The target is the ATP synthase epsilon chain from Rhodobacterales: MAKLIQFDLVSPEKSLVSVKANEINIPGSEGDFSAMSDHAPIITTLRPGFINIFTADKEEQYFVTGGFAEVSAETTSVLAEKAFTKDDLSRAVADKLIVDAKLKHEEIGSDATAKYCSDLEVALSDI

The starting binder is a nanobody, numbered sequentially along its chain: QVQLQESGGGLVQAGGSLRLSCAASGNFFSLAIMGWYRQAPGKEREFVAAIIRGGNTMYADSVKGRFTISRDNAKNTVYLQMNSLKPEDTAVYYCASRAGLYWGQGTQVTVSS

Predicted complex (target, then binder):
Amino acid sequence: MAKLIQFDLVSPEKSLVSVKANEINIPGSEGDFSAMSDHAPIITTLRPGFINIFTADKEEQYFVTGGFAEVSAETTSVLAEKAFTKDDLSRAVADKLIVDAKLKHEEIGSDATAKYCSDLEVALSDI
Amino acid sequence: QVQLQESGGGLVQAGGSLRLSCAASGNFFSLAIMGWYRQAPGKEREFVAAIIRGGNTMYADSVKGRFTISRDNAKNTVYLQMNSLKPEDTAVYYCASRAGLYWGQGTQVTVSS
């Protein structure tokens, strides 16, 4: 029987996600990856994208706009800038996220803010 | 079992500073994410700050730039340095593990004009 890992996610607007999971898909800045039990330690920033959580009897999904993930053999801990369930992520909410990101890029004008806007638009294109 | 004990609250004038401490005990994964929440009278509990074991942090917009969360993993202690305090920061501040799955008893912070 595979060992479970403890997944915790915190964001300022979303109080808590806390579950035991078999596998967690994470949108890391250097590429998407899966966290499972005994995964090598990783600390990464997050791209805008979906975290998928596979438990014994269901899947859960949260959209994150960015943040940090810390993976260890027994835990996966996420601090998200913003996190949304499927029900919370309407087209109106998604469009506002995109507008706010574009305004920030207009202000800063860096390659990083341009990439963020592109990643965000791709992640939210088919909701 | 997680145990959390806050200290450092008190009365302070606007513009002042306070440093809260939280002594924690628990197993390794129960203390991976630690944080501070606060509750003013008649209001809902709100997020203030969080920190993961590796040191990355997140803050509520209302405190960003004024508050700093830190931790000492060897002592299992979490701190909240609160600068430039305002009357609206008046609340009971709770140390929390795992985004509020476990709470301390809270420490009162009162900011007077």
């Amino acid at each position: 029987m595979a060992k479970l890992i403890q997944f915790d996610l915190v964001s300022p607007e979303k109080s808590l996600v806390s579950v035991k999971a078999n596998e967690i898909n994470i949108p890391g800045s250097e590429g998407d990856f899966s966290a499972m039990s005994d995964h090598a330690p990783i600390i990464t920033t997050l791209r805008p994208g979906f975290i998928n959580i596979f438990t014994a009897d269901k899947e859960e999904q949260y959209f994150v706009t960015g943040g940090f993930a810390e993976v260890s053999a027994e835990t996966t801990s996420v601090l998200a800038e913003k996190a949304f369930t499927k029900d919370d992520l309407s087209r109106a909410v998604a469009d506002k996220l995109i507008v706010d990101a574009k305004l920030k890029h207009e202000e800063i004008g860096s390659d990083a803010t341009a990439k963020y806007c592109s990643d965000l638009e791709v992640a939210l294109s088919d909701i | 079992q997680v145990q959390l004990q806050e200290s450092g609250g008190g009365l302070v004038q606007a513009g002042g500073s306070l440093r809260l401490s939280c002594a924690a005990s628990g197993n390794f994964f129960s203390l991976a994410i630690m944080g501070w929440y606060r509750q003013a009278p008649g209001k809902e509990r709100e997020f203030v700050a969080a920190i993961i074991r590796g040191g990355n942090t997140m803050y509520a917009d209302s405190v960003k730039g004024r508050f700093t969360i830190s931790r000492d993993n060897a002592k299992n202690t979490v701190y909240l340095q609160m600068n430039s305090l305002k009357p609206e920061d008046t609340a009971v501040y709770y140390c929390a593990s795992r985004a509020g799955l476990y709470w301390g008893q809270g420490t009162q912070v009162t900011v007077s004009s």

None of these binders was made or assayed, so every structure and every effect on binding is a prediction.

The first variant, M58Y, sharply decreased predicted affinity. In the starting design, Met58 of CDR2 lay against the target's Pro12, Phe68, Leu79, Ala80 and Glu81, whereas with tyrosine there the complex could not be modelled reliably. A flexible methionine can probably follow this largely nonpolar surface in a way that a rigid ring cannot.

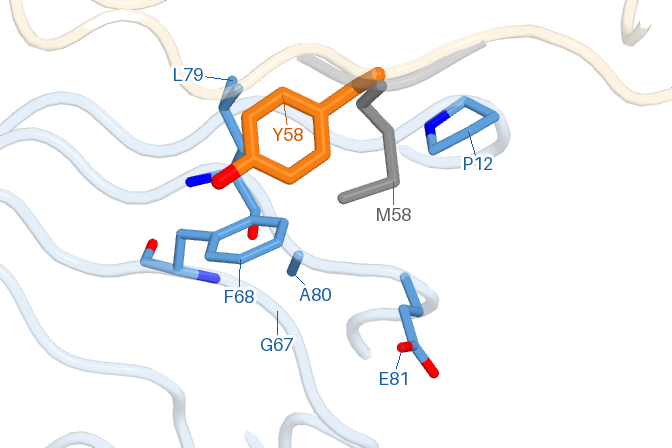
M58Y overlaid on the earlier pose near Pro12, Phe68 and Leu79, with the old side chain gray, the new one orange and target residues blue. Here and below, any dashes link polar atoms that lie close in one sampled model; a bond that most other predictions lack is treated as absent in the text.

With A99Y in CDR3, predicted affinity also fell steeply. The methyl group of Ala99 had rested on the target's Val10 and Leu16, and the tyrosine variant found no convincing binding mode. There may simply have been no room for a ring.

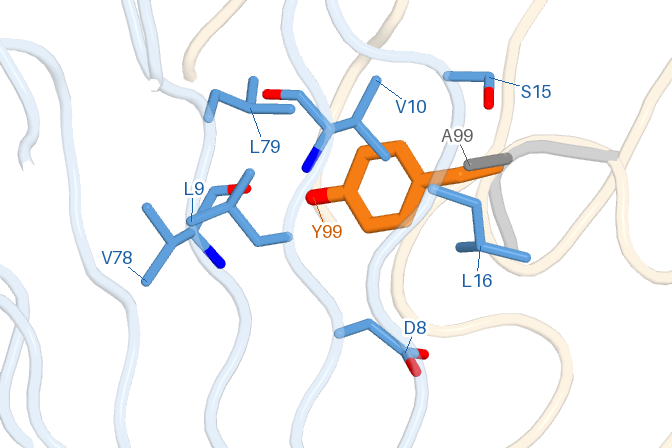
A99Y overlaid on the earlier pose, beside target Val10 and Leu16.

F29N, in CDR1, was predicted to strengthen binding, and this variant became the current lead. Phe29 had leaned on the target's Gln6 and Thr75. Asparagine gave up Gln6, kept Thr75 and formed a hydrogen bond to Glu74. All of these neighbours are polar, so a small polar side chain plausibly suited them better than a large hydrophobic one.

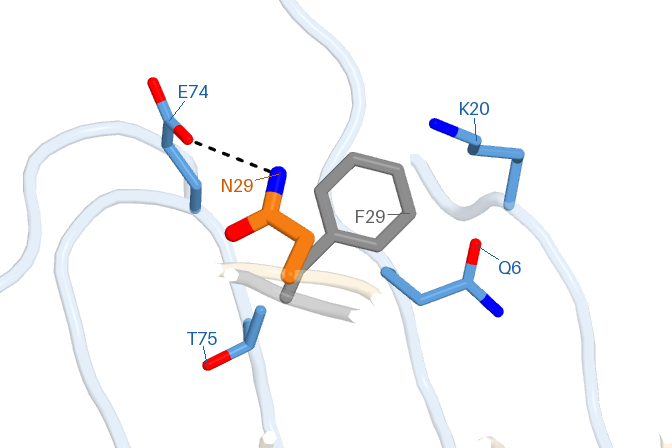
F29N with target Gln6, Glu74 and Thr75.

Adding A99V to that lead reduced predicted affinity. Alanine had touched the target's Leu16 in this model, while valine met Val10 instead. Elsewhere, binder Ile33 lost Asp8, Ile52 lost Ser77, and Arg98 lost its hydrogen bond to Ser18. Even a modest gain in bulk at position 99 seemed to unsettle the surrounding interface.

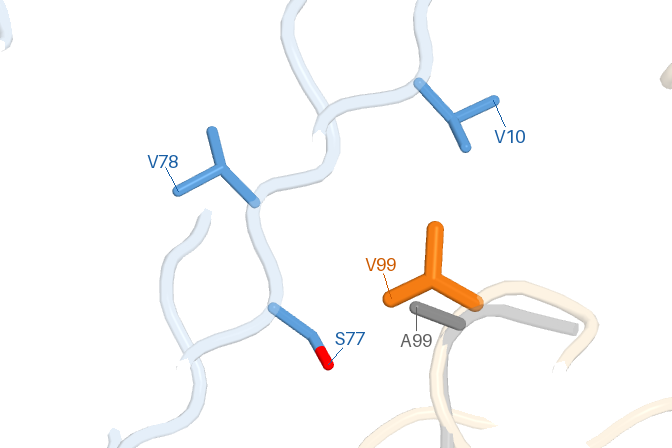
A99V near target Val10, Ser77 and Val78, with the old binder overlaid on the new pose.

The modelled interface deteriorated badly with I33F in CDR1. Ile33 had sat on the target's strands, against Asp8, Val10, Ser77 and Leu79. Phenylalanine traded Asp8 for Val78, but binder Asn29 came away from Thr75, framework Phe47 from Val10 and Ile52 from Ser77. I would infer that the ring found its place at its neighbours' expense.

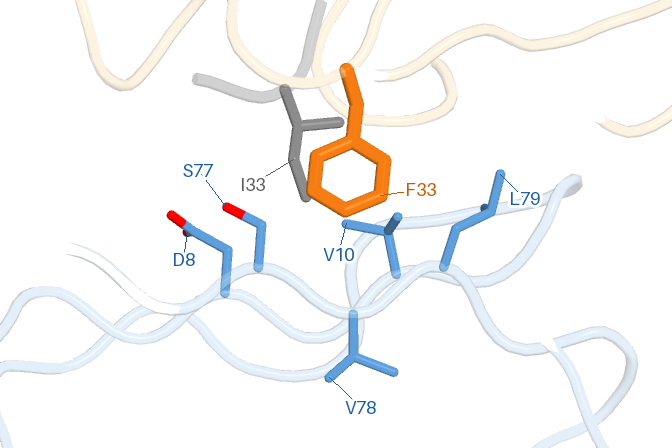
I33F against target Asp8, Val10, Ser77, Val78 and Leu79.

I52L, in CDR2, produced a large rise in predicted affinity and was carried forward with F29N as the current lead. Leucine touched the same target residues as isoleucine had: Glu70, Ser77 and Leu79. The differences lay nearby, where binder Ala50 now reached Leu79 and the backbone of Arg53 hydrogen-bonded to Glu70. Moving the side-chain branch one carbon away from the backbone may have let the loop settle more closely on the target.

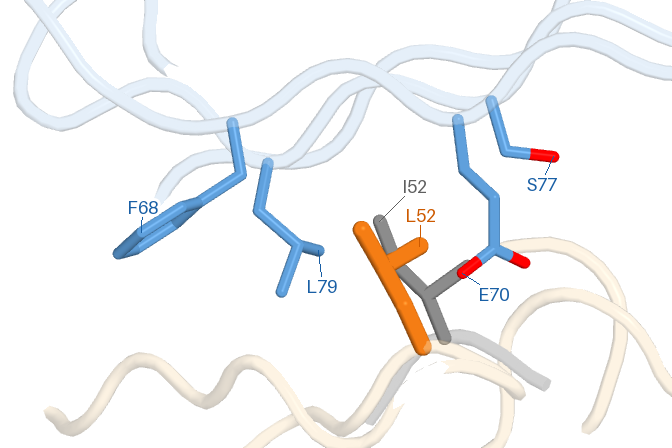
I52L among target Phe68, Glu70, Ser77 and Leu79.

N56L, further along CDR2, was expected to reduce affinity. Asn56 had lain against the target's Phe68, and leucine kept that contact while also reaching Ile43. That looks like a reasonable hydrophobic match, so the contacts do not explain the decline.

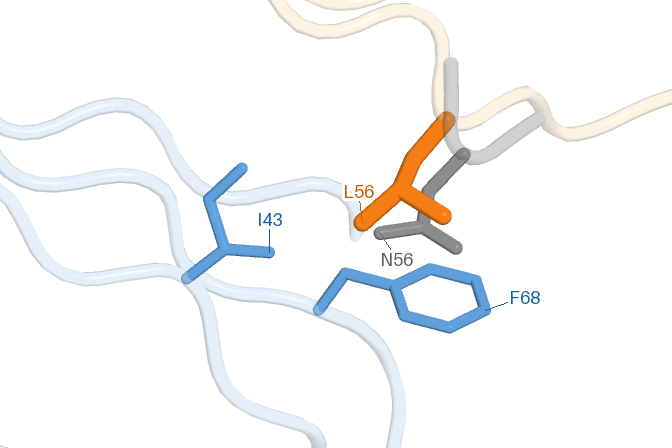
N56L beside target Ile43 and Phe68.

Predicted affinity fell with N56I as well. Isoleucine likewise added the target's Ile43 to Phe68, but binder Ala50 lost Leu79, Leu52 lost Ser77 and Met58 lost Phe68. Since both aliphatic replacements fared worse, asparagine may have been supporting the shape of the loop, which would matter more than extra hydrophobic contact.

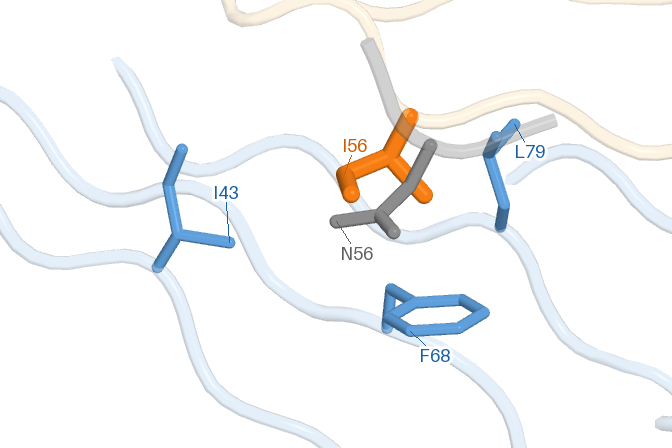
N56I with target Ile43, Phe68 and Leu79.

The CDR2 change R53N was predicted to weaken binding. Arg53 had hydrogen-bonded to the target's Glu70 through its backbone, and asparagine did the same. The direct contacts therefore offer no explanation, although removing a positive charge near an acidic residue could have cost some longer-range attraction.

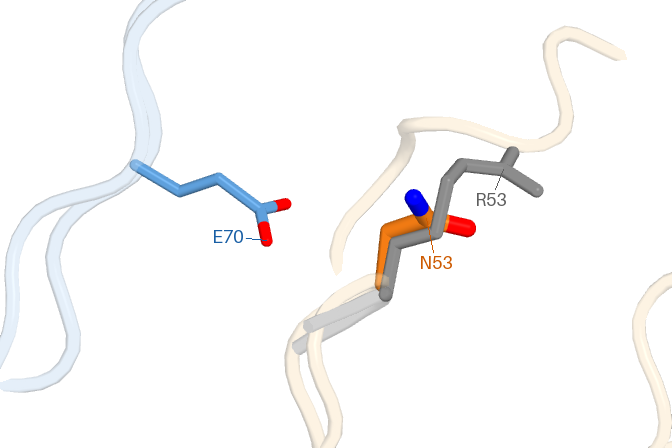
R53N next to target Glu70.

I33G brought a steep decrease in predicted affinity. In the current lead, Ile33 covered the target's Asp8, Val10 and Ser77, and with glycine no dependable pose emerged. Removing the side chain presumably left a gap over the strands, and may also have made the binder's backbone more flexible.

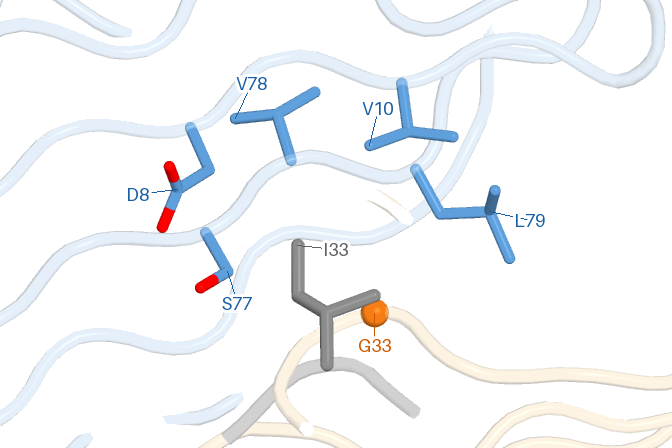
I33G facing target Asp8, Val10 and Ser77.

With L52A, the modelled interface deteriorated. Alanine still touched the target's Glu70 but fell short of Ser77 and Leu79, which leucine had reached. The Ala50 contact with Leu79 and the Arg53 backbone bond to Glu70, both of which had arrived with leucine, disappeared. A new hydrogen bond from binder Asn56 to Glu70 apparently did not make up for them.

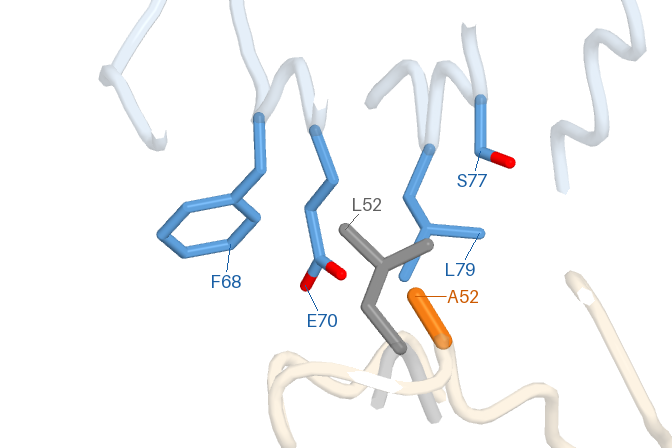
L52A with target Glu70, Ser77 and Leu79.

M58S was predicted to weaken binding greatly. Of the target surface that methionine had spanned, serine retained only Leu79, letting go of Pro12, Phe68, Ala80 and Glu81. Taken with the tyrosine variant, this suggested that the site needed a side chain that was long and nonpolar as well as pliable.

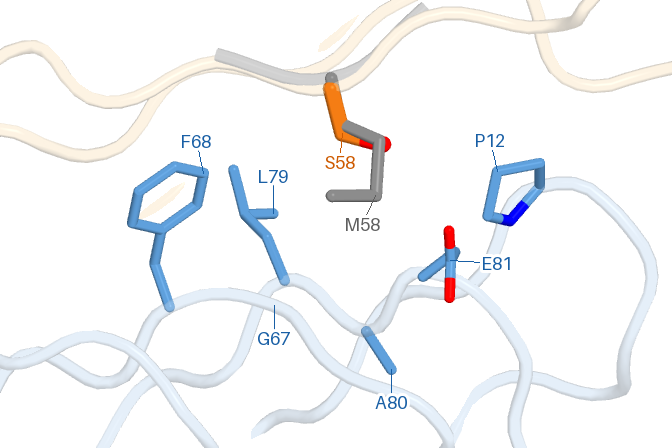
M58S near target Pro12, Phe68, Leu79, Ala80 and Glu81.

Predicted affinity dropped sharply with I33D. Aspartate made no consistent contact where isoleucine had met the target's Asp8, Val10 and Ser77, and the nanobody shifted its position. Binder Asn29 lost both Glu74 and Thr75, and Leu52 lost Ser77. In the original pose, the carboxylate would have faced a hydrophobic valine and another aspartate, a likely reason for the rearrangement.

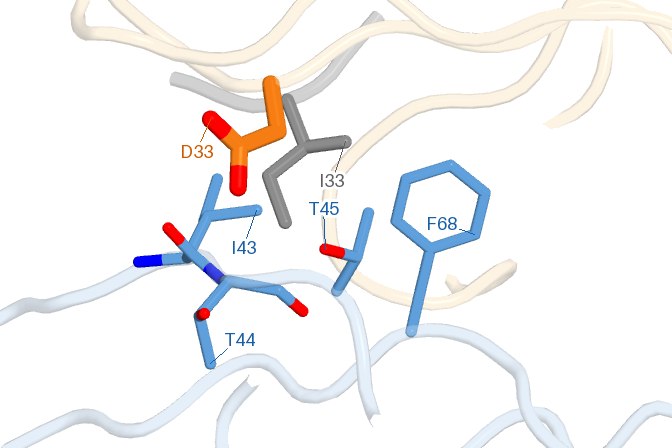
I33D near target Ile43, Thr44, Thr45 and Phe68, with the old binder overlaid on the new pose.

N29D left predicted affinity essentially unchanged, and the current lead kept its asparagine. Aspartate still rested on the target's Thr75, but the hydrogen bond to Glu74 gave way to a close approach of two negative charges. That this cost so little suggested that the bond was not the main source of the earlier gain from F29N.

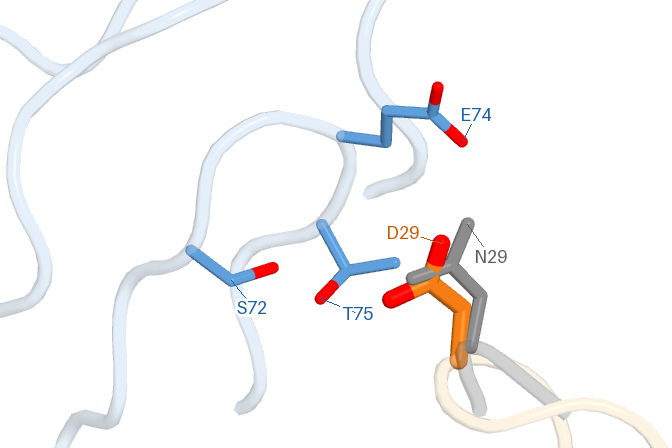
N29D beside target Ser72, Glu74 and Thr75.

L52Y was expected to reduce affinity severely. Leucine had fitted against the target's Glu70, Ser77 and Leu79, but the tyrosine variant could not be placed on the target with any certainty. With alanine apparently too small and tyrosine probably too large, this site seemed to accept only a narrow range of sizes.

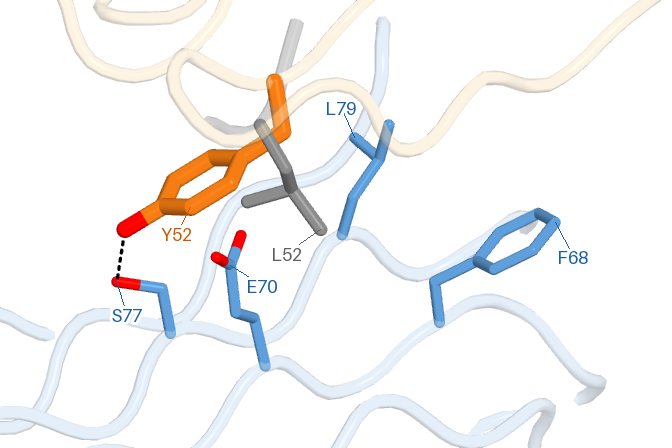
L52Y among target Phe68, Glu70, Ser77 and Leu79.

Predicted affinity decreased with R98L in CDR3. Arg98 had lain along the target's Gln6, hydrogen-bonded to Gln6 and Ser18, and formed a salt bridge with Asp8. Leucine, which can make none of those polar bonds, turned to Val10, and the pose shifted. Binder Phe28 picked up Thr75, Asn29 moved from Glu74 and Thr75 to Gln6, and Tyr37 hydrogen-bonded to the backbone of Pro12, while Phe47 lost Val10. The arginine had probably helped to hold the nanobody in register.

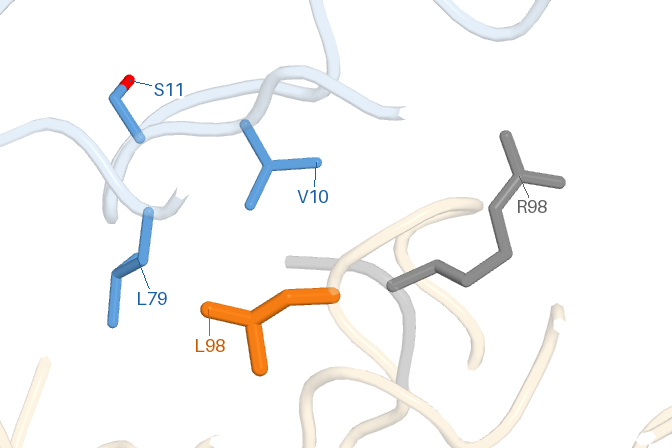
R98L near target Val10, Ser11 and Leu79, with the old binder overlaid on the new pose.

The CDR2 change T57Y made no appreciable difference to predicted affinity and was not kept. Threonine and tyrosine alike only grazed the target's Phe68 and Leu79. The side chain probably pointed away from the interface, unlike that of its neighbour Met58.

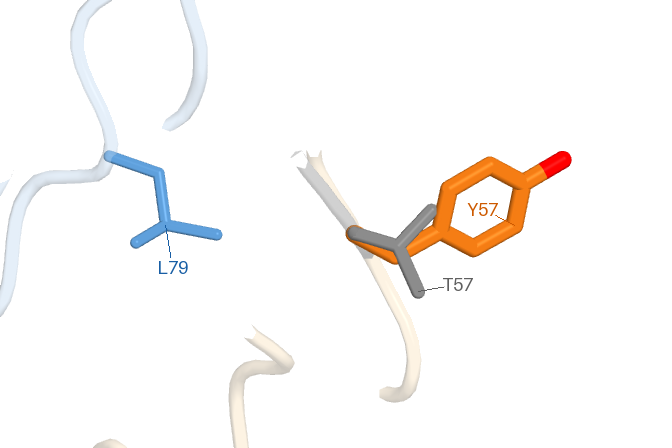
T57Y near target Leu79.

With N29T, predicted affinity held about level, so the current lead again stood. Threonine preserved the hydrogen bond to the target's Glu74 and the contact with Thr75, and also touched Gln6, while binder Phe28 reached Ser72. These additions brought no clear benefit, in keeping with a position that accepted several small polar residues.

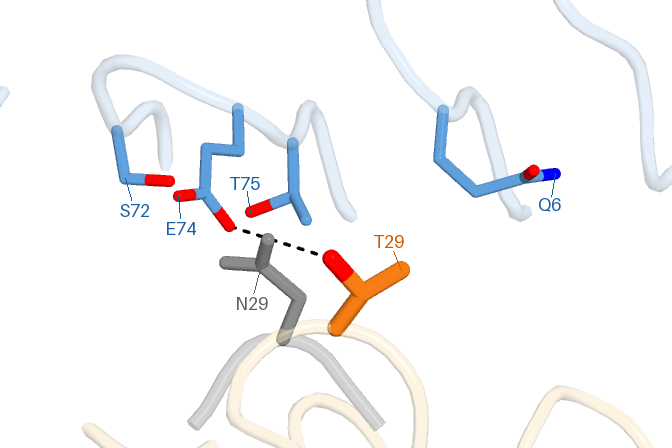
N29T with target Gln6, Ser72, Glu74 and Thr75.

The best design overall carried F29N and I52L. Its interface was modelled with confidence, and its predicted affinity was far higher than at the start: QVQLQESGGGLVQAGGSLRLSCAASGNFNSLAIMGWYRQAPGKEREFVAAILRGGNTMYADSVKGRFTISRDNAKNTVYLQMNSLKPEDTAVYYCASRAGLYWGQGTQVTVSS

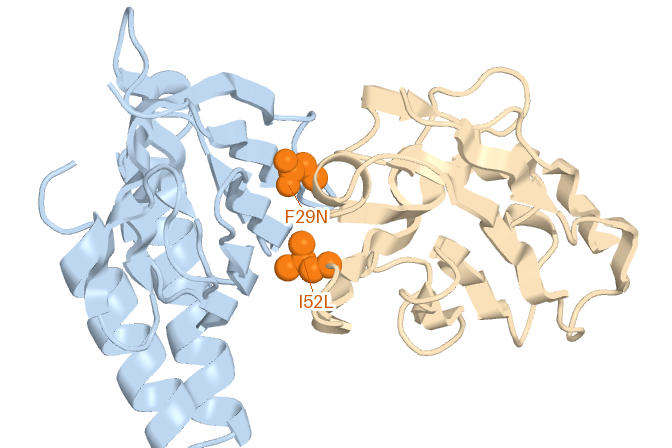
The final complex, with the target pale blue, the binder pale orange and the changed side chains at positions 29 and 52 as orange spheres.

For this target, the predictions favored closely fitted aliphatic side chains over the strand surface around Val10, Phe68, Ser77 and Leu79. On the binder, that meant isoleucine at 33, leucine at 52 and a long, flexible methionine at 58, with a small alanine at 99 against the target's Val10 and Leu16. Binder Phe47 and Ala50 added to this packing but were never varied.

Around that core, the models preferred polar partners. Binder Arg98 engaged the target's Gln6, Asp8 and Ser18, and the backbone of Arg53 and Gly54 bonded to Glu70. Arginine at 53 and asparagine at 56 outperformed the replacements tried, for reasons the contacts left unclear. Position 29 called for a small polar residue, with asparagine, aspartate and threonine about equal, and position 57 tolerated tyrosine. Framework Asp61 remained close to the like-charged Glu13 of the target, a possible repulsion that went unexplored.

The changes to avoid, as far as the predictions go, were aromatic rings at 33, 52, 58 or 99, extra bulk as modest as valine at 99, shortened side chains at 33, 52 or 58, a negative charge at 33, and leucine or isoleucine at 56 or leucine at 98 in place of the polar residues there.